The target is the tyrosine recombinase XerC from Mycobacteriales, possibly a single domain of it. The binding site combines a proline-rich loop (Pro16 to Trp21) with helical residues Arg28, Asp48, Phe51, Arg52 and Val55 to Arg57, and the adjoining Asp58. All structures and binding outcomes here come from computation, not experiment.

Target sequence: MTGDRYPDQQMPFAEPLPPQWQRFADLREDLLLNYSYNTARAYWNDLDEWFRWAVERDKDVLRLTEKDKKQYVALLRRRKYSESTIRRRTVTLRLLYRIKKNGRKNG

Starting nanobody sequence: EVQLQASGGGLVQAGGSLRLSCAASRSISSFLAMGWYRQAPGKQRELVASITSGGRTYYPDSVKGRFAISRDNAENTVYLQMNSLKPEDTAVYYCNTLGKGLRLFWGQGTQVTVSS

A model of the two together, with the target as the first chain:
């Protein structure tokens, strides 16, 4: 069952990214279309945080190593983020990578 | 919010050079990335250069080796150096920024015309 929609919270993740990041944007949309608006918005925020962190550190958000992921998690702990928030952000990136892997197979 | 002023366009002969400027109304270090796009009549707007806050640059193959993006944080300005210009480079050139909230802000375009 899809969740409730809030009229004044529409379409924040429809904003296009610059073309060099189009693959990330496409994969993000593919992932988020599987969820209700409220869930999709939460996962959008998680992916925005990963993307921003990756660009600021000259990394490709679609090719983060385990060391990279540990670095981001360590940053979140230093900033006093809750373990549930850290876990959700980690899960969201894992879900994105699952979509990425399936897209390569379907090619 | 954010105002971008693009300038430096004009008429230039093939093989020539031109430098475009894009001045921002606030510190350019506050943006995640900045970019230059162009649009020729009857064609879709396309990216020709970008630079991230970390300094990483990106160019499509059509301009790689001929165009160079750079930034001057003290002047809050991003530049596009265009060398070895071709008639195919004729277009309106636009600059933009990607804010940390992942929003794009666009400047007004400047016309570049390359004569054969």
């Amino acid at each position: 069952m899809t969740g409730d929609r809030y009229p004044d919270q529409q379409m924040p993740f429809a904003e296009p990214l610059p073309p060099q990041w189009q693959r990330f944007a496409d994969l993000r949309e593919d992932l988020l279309l599987n969820y209700s608006y409220n869930t999709a918005r939460a996962y959008w925020n998680d992916l925005d945080e990963w993307f921003r962190w990756a660009v600021e550190r000259d990394k490709d958000v679609l090719r983060l190593t385990e060391k990279d992921k540990k670095q981001y998690v360590a940053l979140l702990r230093r900033r006093k983020y809750s373990e549930s928030t850290i876990r959700r952000r980690t899960v969201t990136l894992r879900l994105l990578y699952r979509i990425k892997k399936n897209g390569r197979k379907n090619g | 919010e954010v105002q971008l002023q693009a300038s430096g366009g004009g008429l230039v002969q093939a093989g020539g050079s031109l430098r475009l400027s894009c001045a921002a109304s606030r510190s350019i270090s506050s943006f995640l990335a900045m970019g230059w796009y162009r649009q020729a009549p009857g064609k879709q707007r396309e990216l020709v250069a970008s630079i991230t806050s970390g300094g990483r640059t990106y160019y499509p193959d059509s301009v790689k080796g001929r165009f160079a993006i750079s930034r001057d944080n003290a002047e809050n300005t991003v530049y596009l150096q265009m060398n070895s210009l071709k008639p195919e480079d004729t277009a309106v050139y636009y600059c933009n920024t990607l804010g940390k909230g992942l929003r794009l802000f666009w400047g007004q375009g400047t016309q570049v015309t390359v004569s054969s």

Numbering is sequential along each chain, not by an antibody scheme. Substituted residues belong to the binder, and the residues they contact belong to the target. Each step modifies the working design, the best so far, and is compared with it.

Step 1 combines Ser53Arg, Gly54Ser, Tyr58Trp and Leu98Thr. In CDR2, Ser53 grazes target Glu56, Gly54 has no steady partner and Tyr58 rests on Gln20, while Leu98 in CDR3 packs against Leu17, Pro18 and Trp21. Introducing the set is predicted to lower binding sharply. No reliable pose emerges, perhaps because the smaller, polar threonine covers that hydrophobic patch poorly.

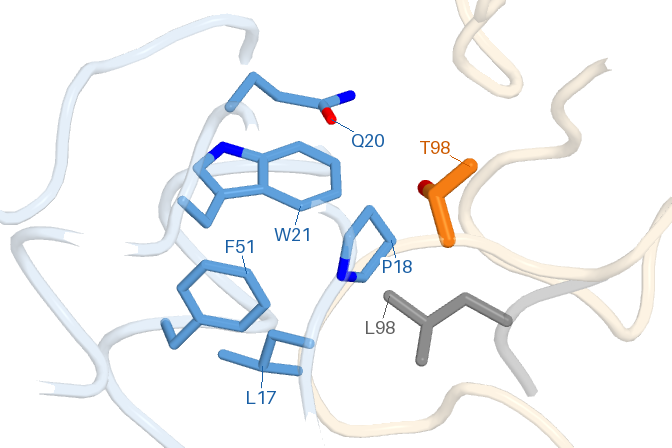
Leu98Thr, overlaid on the earlier pose near target Leu17, Pro18 and Trp21, with the old side chain gray, the new one orange and target residues blue. These views use one predicted model apiece and draw its polar contacts as dashes; the text counts only contacts that most of the models share.

Step 2 makes Leu32Val, Ser50Gln, Arg56Asn and Tyr58Ser. Leu32 in CDR1 lies against target Phe51, Arg52, Val55 and Glu56, Ser50 hydrogen-bonds to Gln20, Arg56 meets Asp58, and Tyr58 rests on Gln20. The predicted change in binding is a large decrease. The variant's placement is uncertain; shorter side chains at 32, 56 and 58 may leave too little contact.

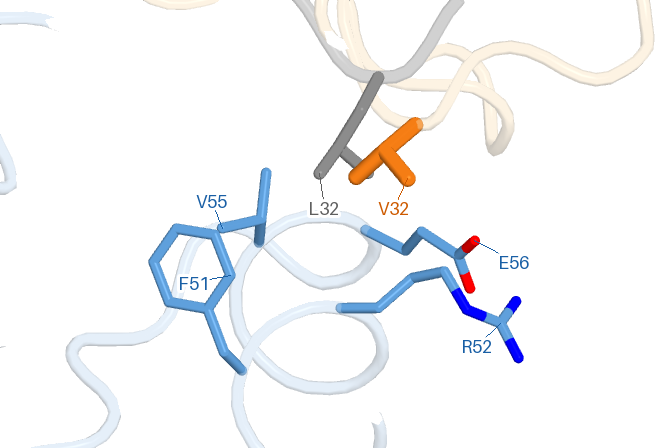
Leu32Val with target Phe51, Arg52, Val55 and Glu56.

Step 3 brings Tyr58His, Lys100Tyr, Arg103Glu and Leu104Val. Tyr58 contacts target Gln20, and the Lys100 backbone hydrogen-bonds to Arg52. Arg103 brushes Glu15, while Leu104 makes a backbone hydrogen bond to Glu15 and packs on Pro18. With these included, the binder is expected to outbind the working design, and all four are carried forward.

Tyr100 keeps the backbone bond and adds packing against target Arg52 and Glu56. Val104 retains only Pro18, His58 hardly reaches Gln20, and Glu103 has no stable contact. In the framework, Tyr37 gains Pro18 and a hydrogen bond to Gln20, and Leu47 shifts from Pro19 to Gln20. Binder Leu32 loses Phe51, and Thr52 loses Trp21. The gain may come from a broad ring replacing a lysine beside the like-charged Arg52, although no substitution is tested alone.

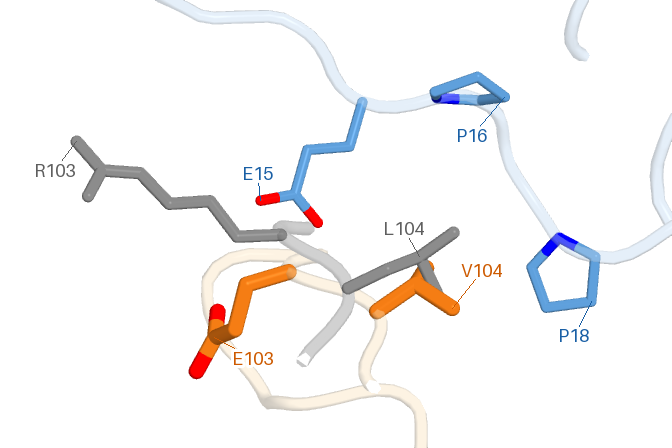
Leu104Val and Arg103Glu with target Glu15, Pro16 and Pro18.

Step 4 tests Leu98Phe, Tyr100Arg and Glu103Lys. Leu98 now sits against target Trp21 and Phe51, Tyr100 engages Arg52 and Glu56, and Glu103 is free. Introducing them is predicted to weaken binding greatly. The model finds no convincing pose. Phenylalanine may crowd the target's aromatic rings, and arginine returns positive charge beside Arg52.

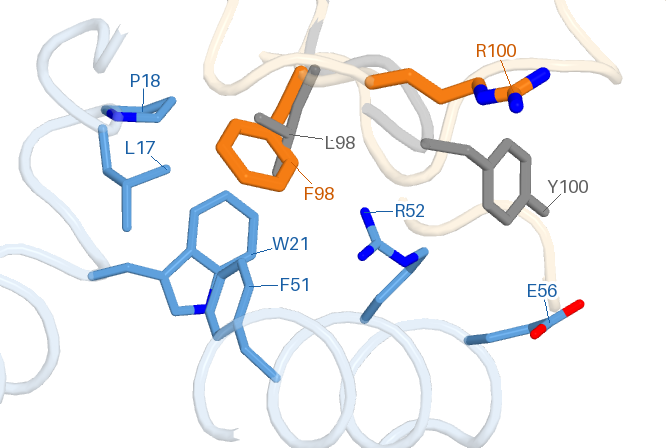
Leu98Phe and Tyr100Arg, overlaid on the earlier pose near target Trp21, Phe51, Arg52 and Glu56.

Step 5 makes Thr52Asn, Gly54Gln and Leu98His. Thr52 packs on target Val55 and hydrogen-bonds to Asp58, Gly54 skims Glu56 and Asp58, and Leu98 contacts Trp21 and Phe51. The computed effect on binding is a steep decrease, with no dependable complex. A polar imidazole plausibly suits that aromatic patch less well than leucine does.

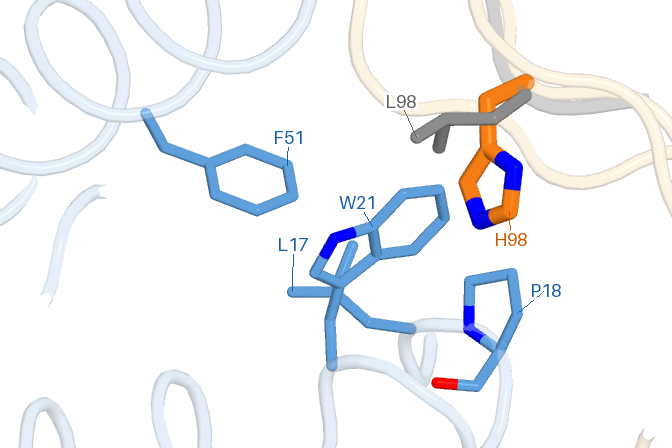
Leu98His, overlaid on the earlier pose near target Leu17, Pro18, Trp21 and Phe51.

Step 6 combines Arg56Lys, Tyr100Ser and Leu102Phe. Arg56 holds target Asp58 through packing and a backbone hydrogen bond, Tyr100 covers Arg52 and Glu56, and Leu102 lies on Asp48 and Phe51. While it carries these, the binder is expected to fall far short of the working design. The pose is unresolved. Serine gives up the ring's packing surface, and phenylalanine may be too bulky at 102.

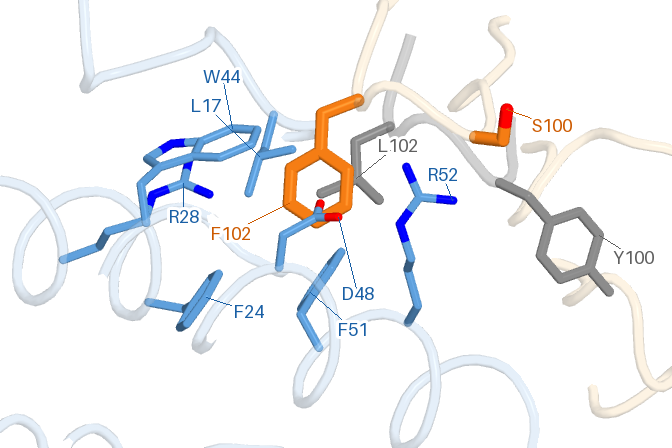
Leu102Phe and Tyr100Ser with target Arg28, Asp48, Phe51 and Arg52.

Step 7 brings Gly54Ser, Gly55Tyr, Leu98Glu and Tyr100Phe. Both glycines lightly touch target Asp58, with Gly54 also near Glu56; Leu98 meets Trp21 and Phe51, and Tyr100 meets Arg52 and Glu56. Introducing the group is predicted to reduce binding severely, and no trustworthy pose results. Burying a carboxylate against aromatic rings is probably costly, so the result says little about the milder Tyr100Phe.

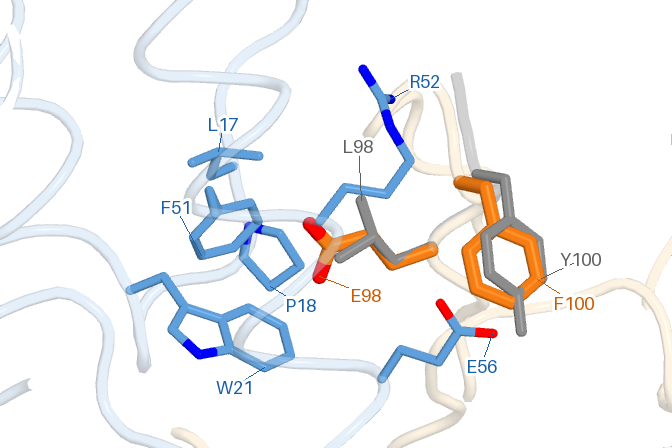
Tyr100Phe and Leu98Glu, overlaid on the earlier pose near target Trp21, Phe51, Arg52 and Glu56.

Step 8 tests Gly54Asp, Gly55Ala, Gly101Ala and Val104Leu. The glycines make only glancing contact, Gly54 with target Glu56 and Asp58, Gly55 with Asp58 and Gly101 with Arg52, while Val104 packs on Pro18. The modelled change in binding is a large decrease, without a settled pose. Aspartate may be repelled by the acidic neighbours, and replacing glycines may restrict the loops.

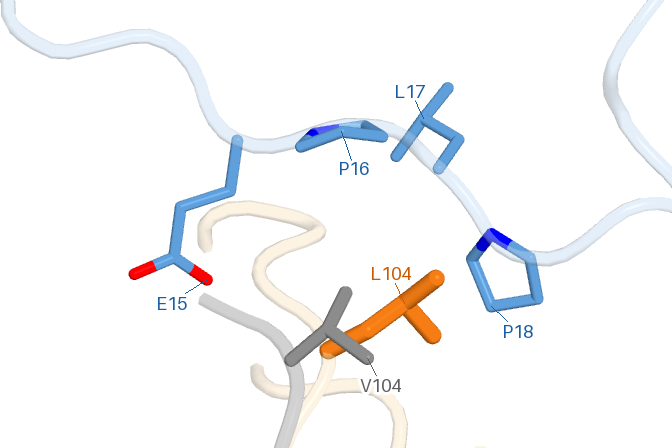
Val104Leu, overlaid on the earlier pose near target Glu15 to Pro18.

Step 9 makes Leu32Ile, Glu103Tyr and Val104Leu. Leu32 contacts target Arg52, Val55 and Glu56, Glu103 has no regular partner, and Val104 contacts Pro18. With these present, the binder is expected to underperform the working design badly. It cannot be placed with confidence. The earlier contacts do not explain so large a loss, particularly as the starting design accommodates Leu104, though isoleucine's branching may fit the helix poorly.

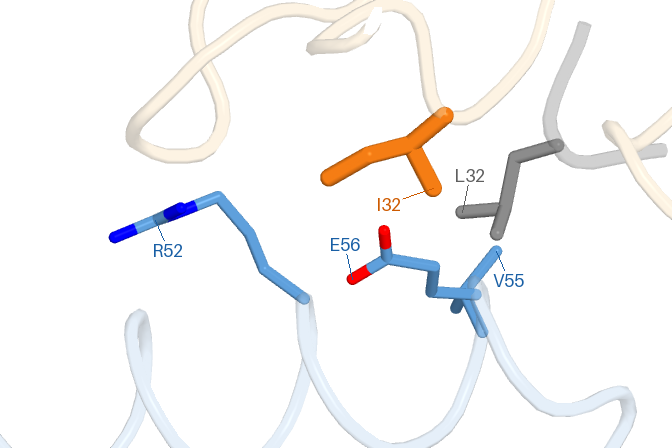
Leu32Ile with target Arg52, Val55 and Glu56.

Step 10 combines Thr52Tyr, Asn96Ala, Tyr100Arg and Val104Leu. Thr52 engages target Val55 and Asp58, Asn96 grazes Pro18, Tyr100 lies on Arg52 and Glu56, and Val104 rests on Pro18. Introducing them is predicted to cut binding sharply. No credible pose is obtained. Tyrosine may be too large at 52, and Arg100 again brings like charge toward target Arg52.

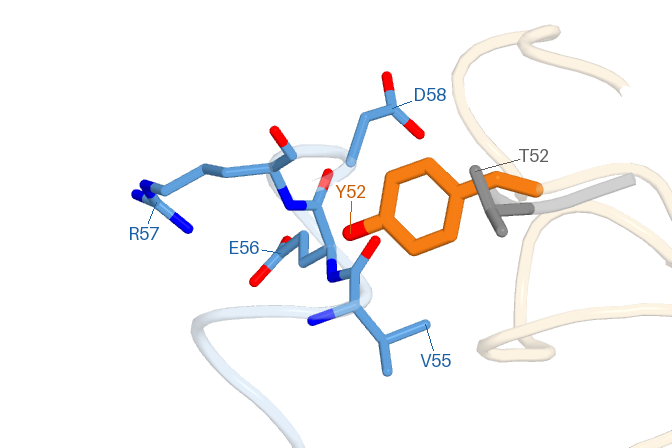
Thr52Tyr, overlaid on the earlier pose near target Val55 to Asp58.

Step 11 brings Thr52Val, Tyr100His and Gly101Gln. Thr52 packs on target Val55 and bonds to Asp58, Tyr100 bonds to Arg52 and covers it and Glu56, and Gly101 brushes Arg52. The predicted change in binding is essentially none, and the working design stays. Val52 keeps Val55 but loses the hydrogen bond, His100 keeps only the backbone bond, and Gln101 still scarcely reaches Arg52. The lost contacts therefore appear dispensable in this combination.

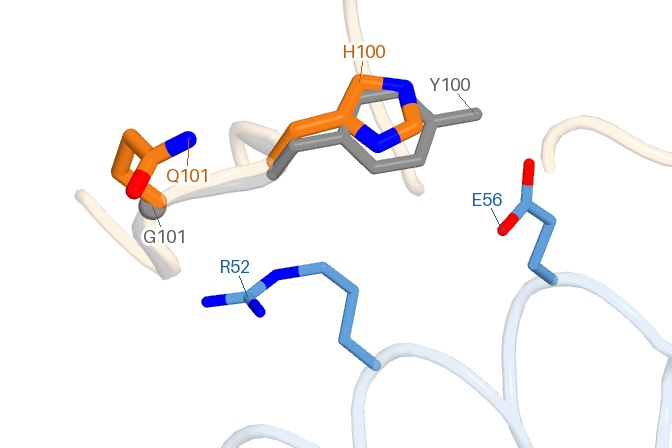
Tyr100His and Gly101Gln with target Arg52 and Glu56.

Step 12 tests Gly54Asp, Tyr100Ser and Glu103Asp. Gly54 skims target Glu56 and Asp58, Tyr100 engages Arg52 and Glu56, and Glu103 makes no lasting contact. As long as these are included, the binder is expected to trail the working design by a wide margin. Its pose is undetermined. Since step 11 tolerates lost packing at 100, charge repulsion at 54 is a reasonable suspect.

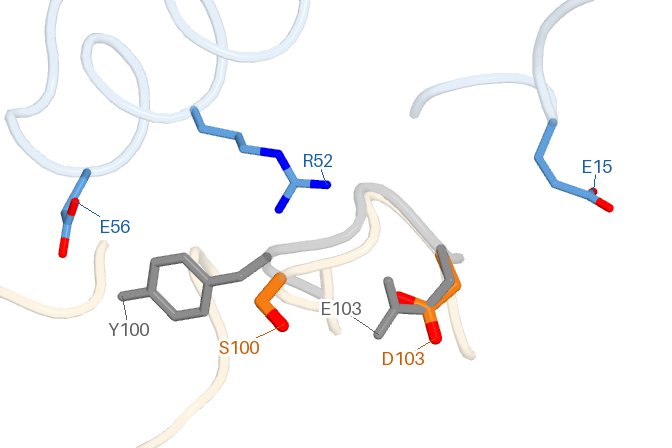
Tyr100Ser and Glu103Asp with target Glu15, Arg52 and Glu56.

Step 13 makes Leu32Gly, Thr52Ser and Ser53Asn. Leu32 lies across target Arg52, Val55 and Glu56, Thr52 meets Val55 and Asp58, and Ser53 grazes Glu56. Introducing the set is predicted to lower binding greatly, leaving no well-defined complex. Removing the leucine side chain and the threonine methyl probably strips nonpolar cover from the helix around Val55.

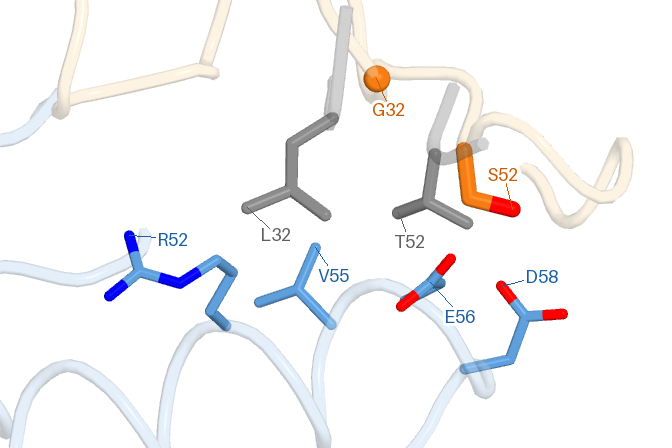
Leu32Gly and Thr52Ser, overlaid on the earlier pose near target Arg52, Val55, Glu56 and Asp58.

Step 14 combines Ser50Glu, Gly55Ala and Leu102Trp. Ser50 hydrogen-bonds to target Gln20, Gly55 lightly touches Asp58, and Leu102 packs on Asp48 and Phe51. The computed effect on binding is a large decrease. No reliable placement is found, and the larger side chains at 50 and 102 may simply lack room.

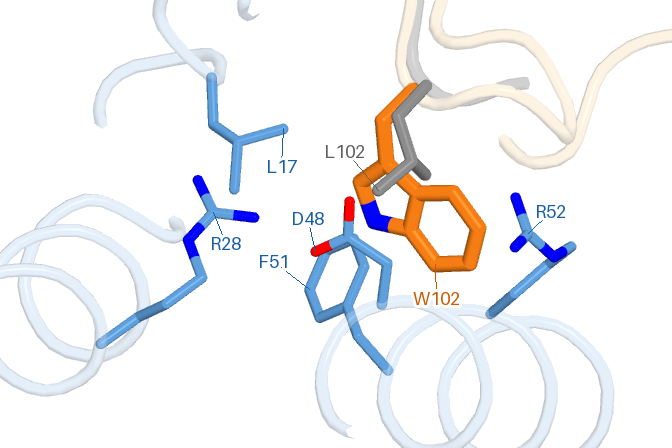
Leu102Trp, overlaid on the earlier pose near target Arg28, Asp48, Phe51 and Arg52.

Step 15 brings Thr52Leu, Ser53Gln and Gly54Arg. Thr52 engages target Val55 and Asp58, while Ser53 only brushes Glu56 and Gly54 brushes Glu56 and Asp58. With these included, the binder is expected to outperform the working design, and it takes over that role.

Leu52 packs on target Trp21 and Asp58, and Gln53 on Glu56. Arg54 lies against Arg57 and Asp58 and makes a backbone hydrogen bond to the latter. The longer side chains apparently add enough contact to offset the like charge of Arg57, the loss of Leu32's contact with Val55 and the loss of Tyr37's bond to Gln20.

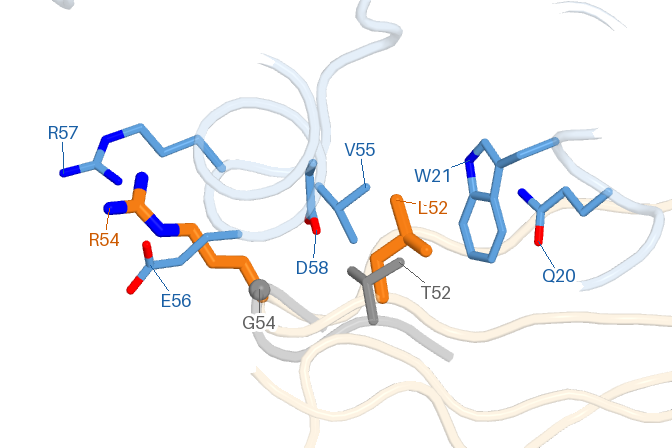
Thr52Leu and Gly54Arg with target Trp21 and Val55 to Asp58.

Step 16 tests Ala33Val, Ser50Leu, Arg54Tyr and Leu102Asp. Ala33 rests on target Trp21, Ser50 bonds to Gln20, Arg54 meets Arg57 and Asp58, and Leu102 covers Asp48 and Phe51. Introducing them is predicted to weaken binding severely, and the pose becomes uncertain. Asp102 would face the like-charged Asp48, while added bulk at 33 and 50 may crowd the target loop.

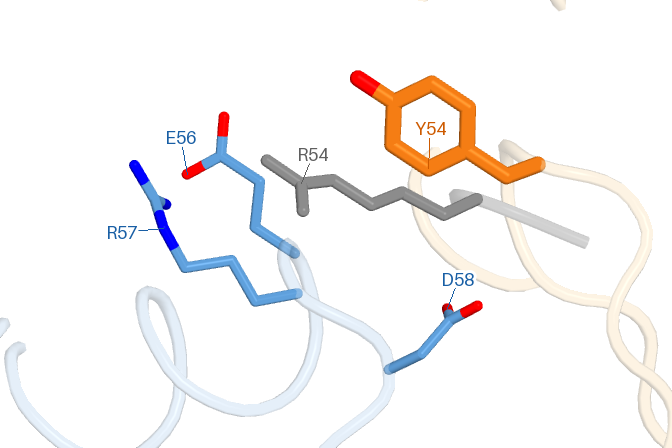
Arg54Tyr, overlaid on the earlier pose near target Glu56, Arg57 and Asp58.

Step 17 makes Leu32Thr, Leu98Trp and Val104Ile. Leu32 contacts target Arg52 and Glu56, Leu98 contacts Trp21 and Phe51, and Val104 contacts Pro18. The modelled change in binding is a steep decrease, with no secure pose. Tryptophan may overfill the space at 98, and threonine may fall short of the helix at 32.

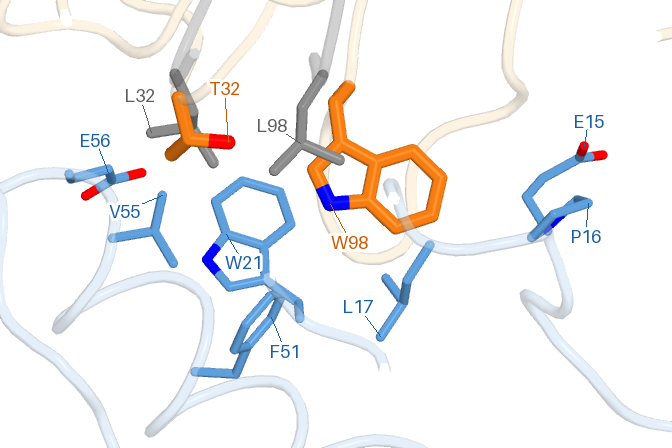
Leu98Trp and Leu32Thr with target Trp21, Phe51, Val55 and Glu56.

Step 18 combines Leu52Thr, Arg54Leu and Arg56Leu. Leu52 packs on target Trp21 and Asp58, Arg54 sits against Arg57 and Asp58, and Arg56 packs on and hydrogen-bonds with Asp58. While it carries these, the binder is expected to outbind the working design, and the substitutions are kept.

The restored Thr52 packs on target Glu56 and hydrogen-bonds to its backbone. Leu54 also rests on Glu56, and Leu56 lies against Arg57 and Asp58. Binder Leu32 regains Val55, Tyr37 recovers its bond to Gln20 and Leu102 adds Arg52, although Ser50 loses its bond to Gln20. Removing positive charge near Arg57 while keeping side chains long enough to pack is a likely explanation.

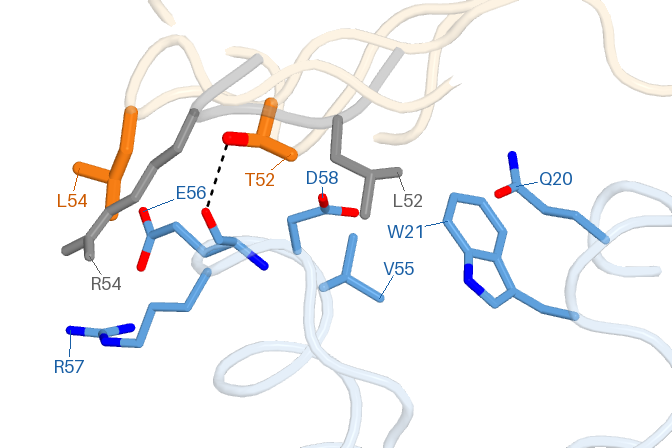
Leu52Thr and Arg54Leu with target Trp21 and Val55 to Asp58.

This variant is the best design overall, with a confidently modelled interface and far stronger predicted binding than the start. It carries Ser53Gln, Gly54Leu, Arg56Leu, Tyr58His, Lys100Tyr, Arg103Glu and Leu104Val.

Final sequence: EVQLQASGGGLVQAGGSLRLSCAASRSISSFLAMGWYRQAPGKQRELVASITQLGLTHYPDSVKGRFAISRDNAENTVYLQMNSLKPEDTAVYYCNTLGYGLEVFWGQGTQVTVSS

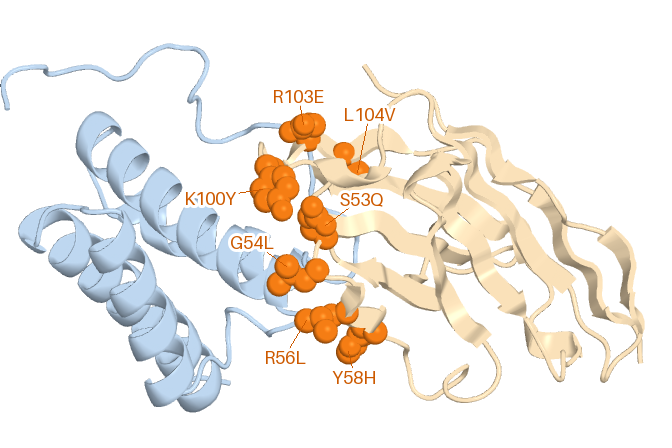
The final complex, with the target pale blue, the binder pale orange and side chains that differ from the start as orange spheres.

For this target, the predictions favor leucine at binder positions 32, 98 and 102. Leu32 covers target Arg52, Val55 and Glu56, Leu98 meets Trp21, and Leu102 spans Asp48, Phe51 and Arg52. Every variant replacing one of them fares far worse, though always alongside other substitutions. Position 100 favors tyrosine, which packs on and hydrogen-bonds to both Arg52 and Glu56 in the final model; histidine is tolerated in one combination.

Along target Glu56 to Asp58, the predictions favor largely uncharged packing from binder Thr52, Leu54, Leu56 and His58. Target Pro18 and Pro19 are covered by framework Tyr37 and Trp106, with Val104 on Pro18, while Gln20 takes a hydrogen bond from Tyr37 and packing from Leu47. With the same caution about combined substitutions, the predictions argue against aromatic or polar residues at 98, acidic residues at 54 or 102, arginine or serine at 100, and larger side chains at 50, 55 and 102.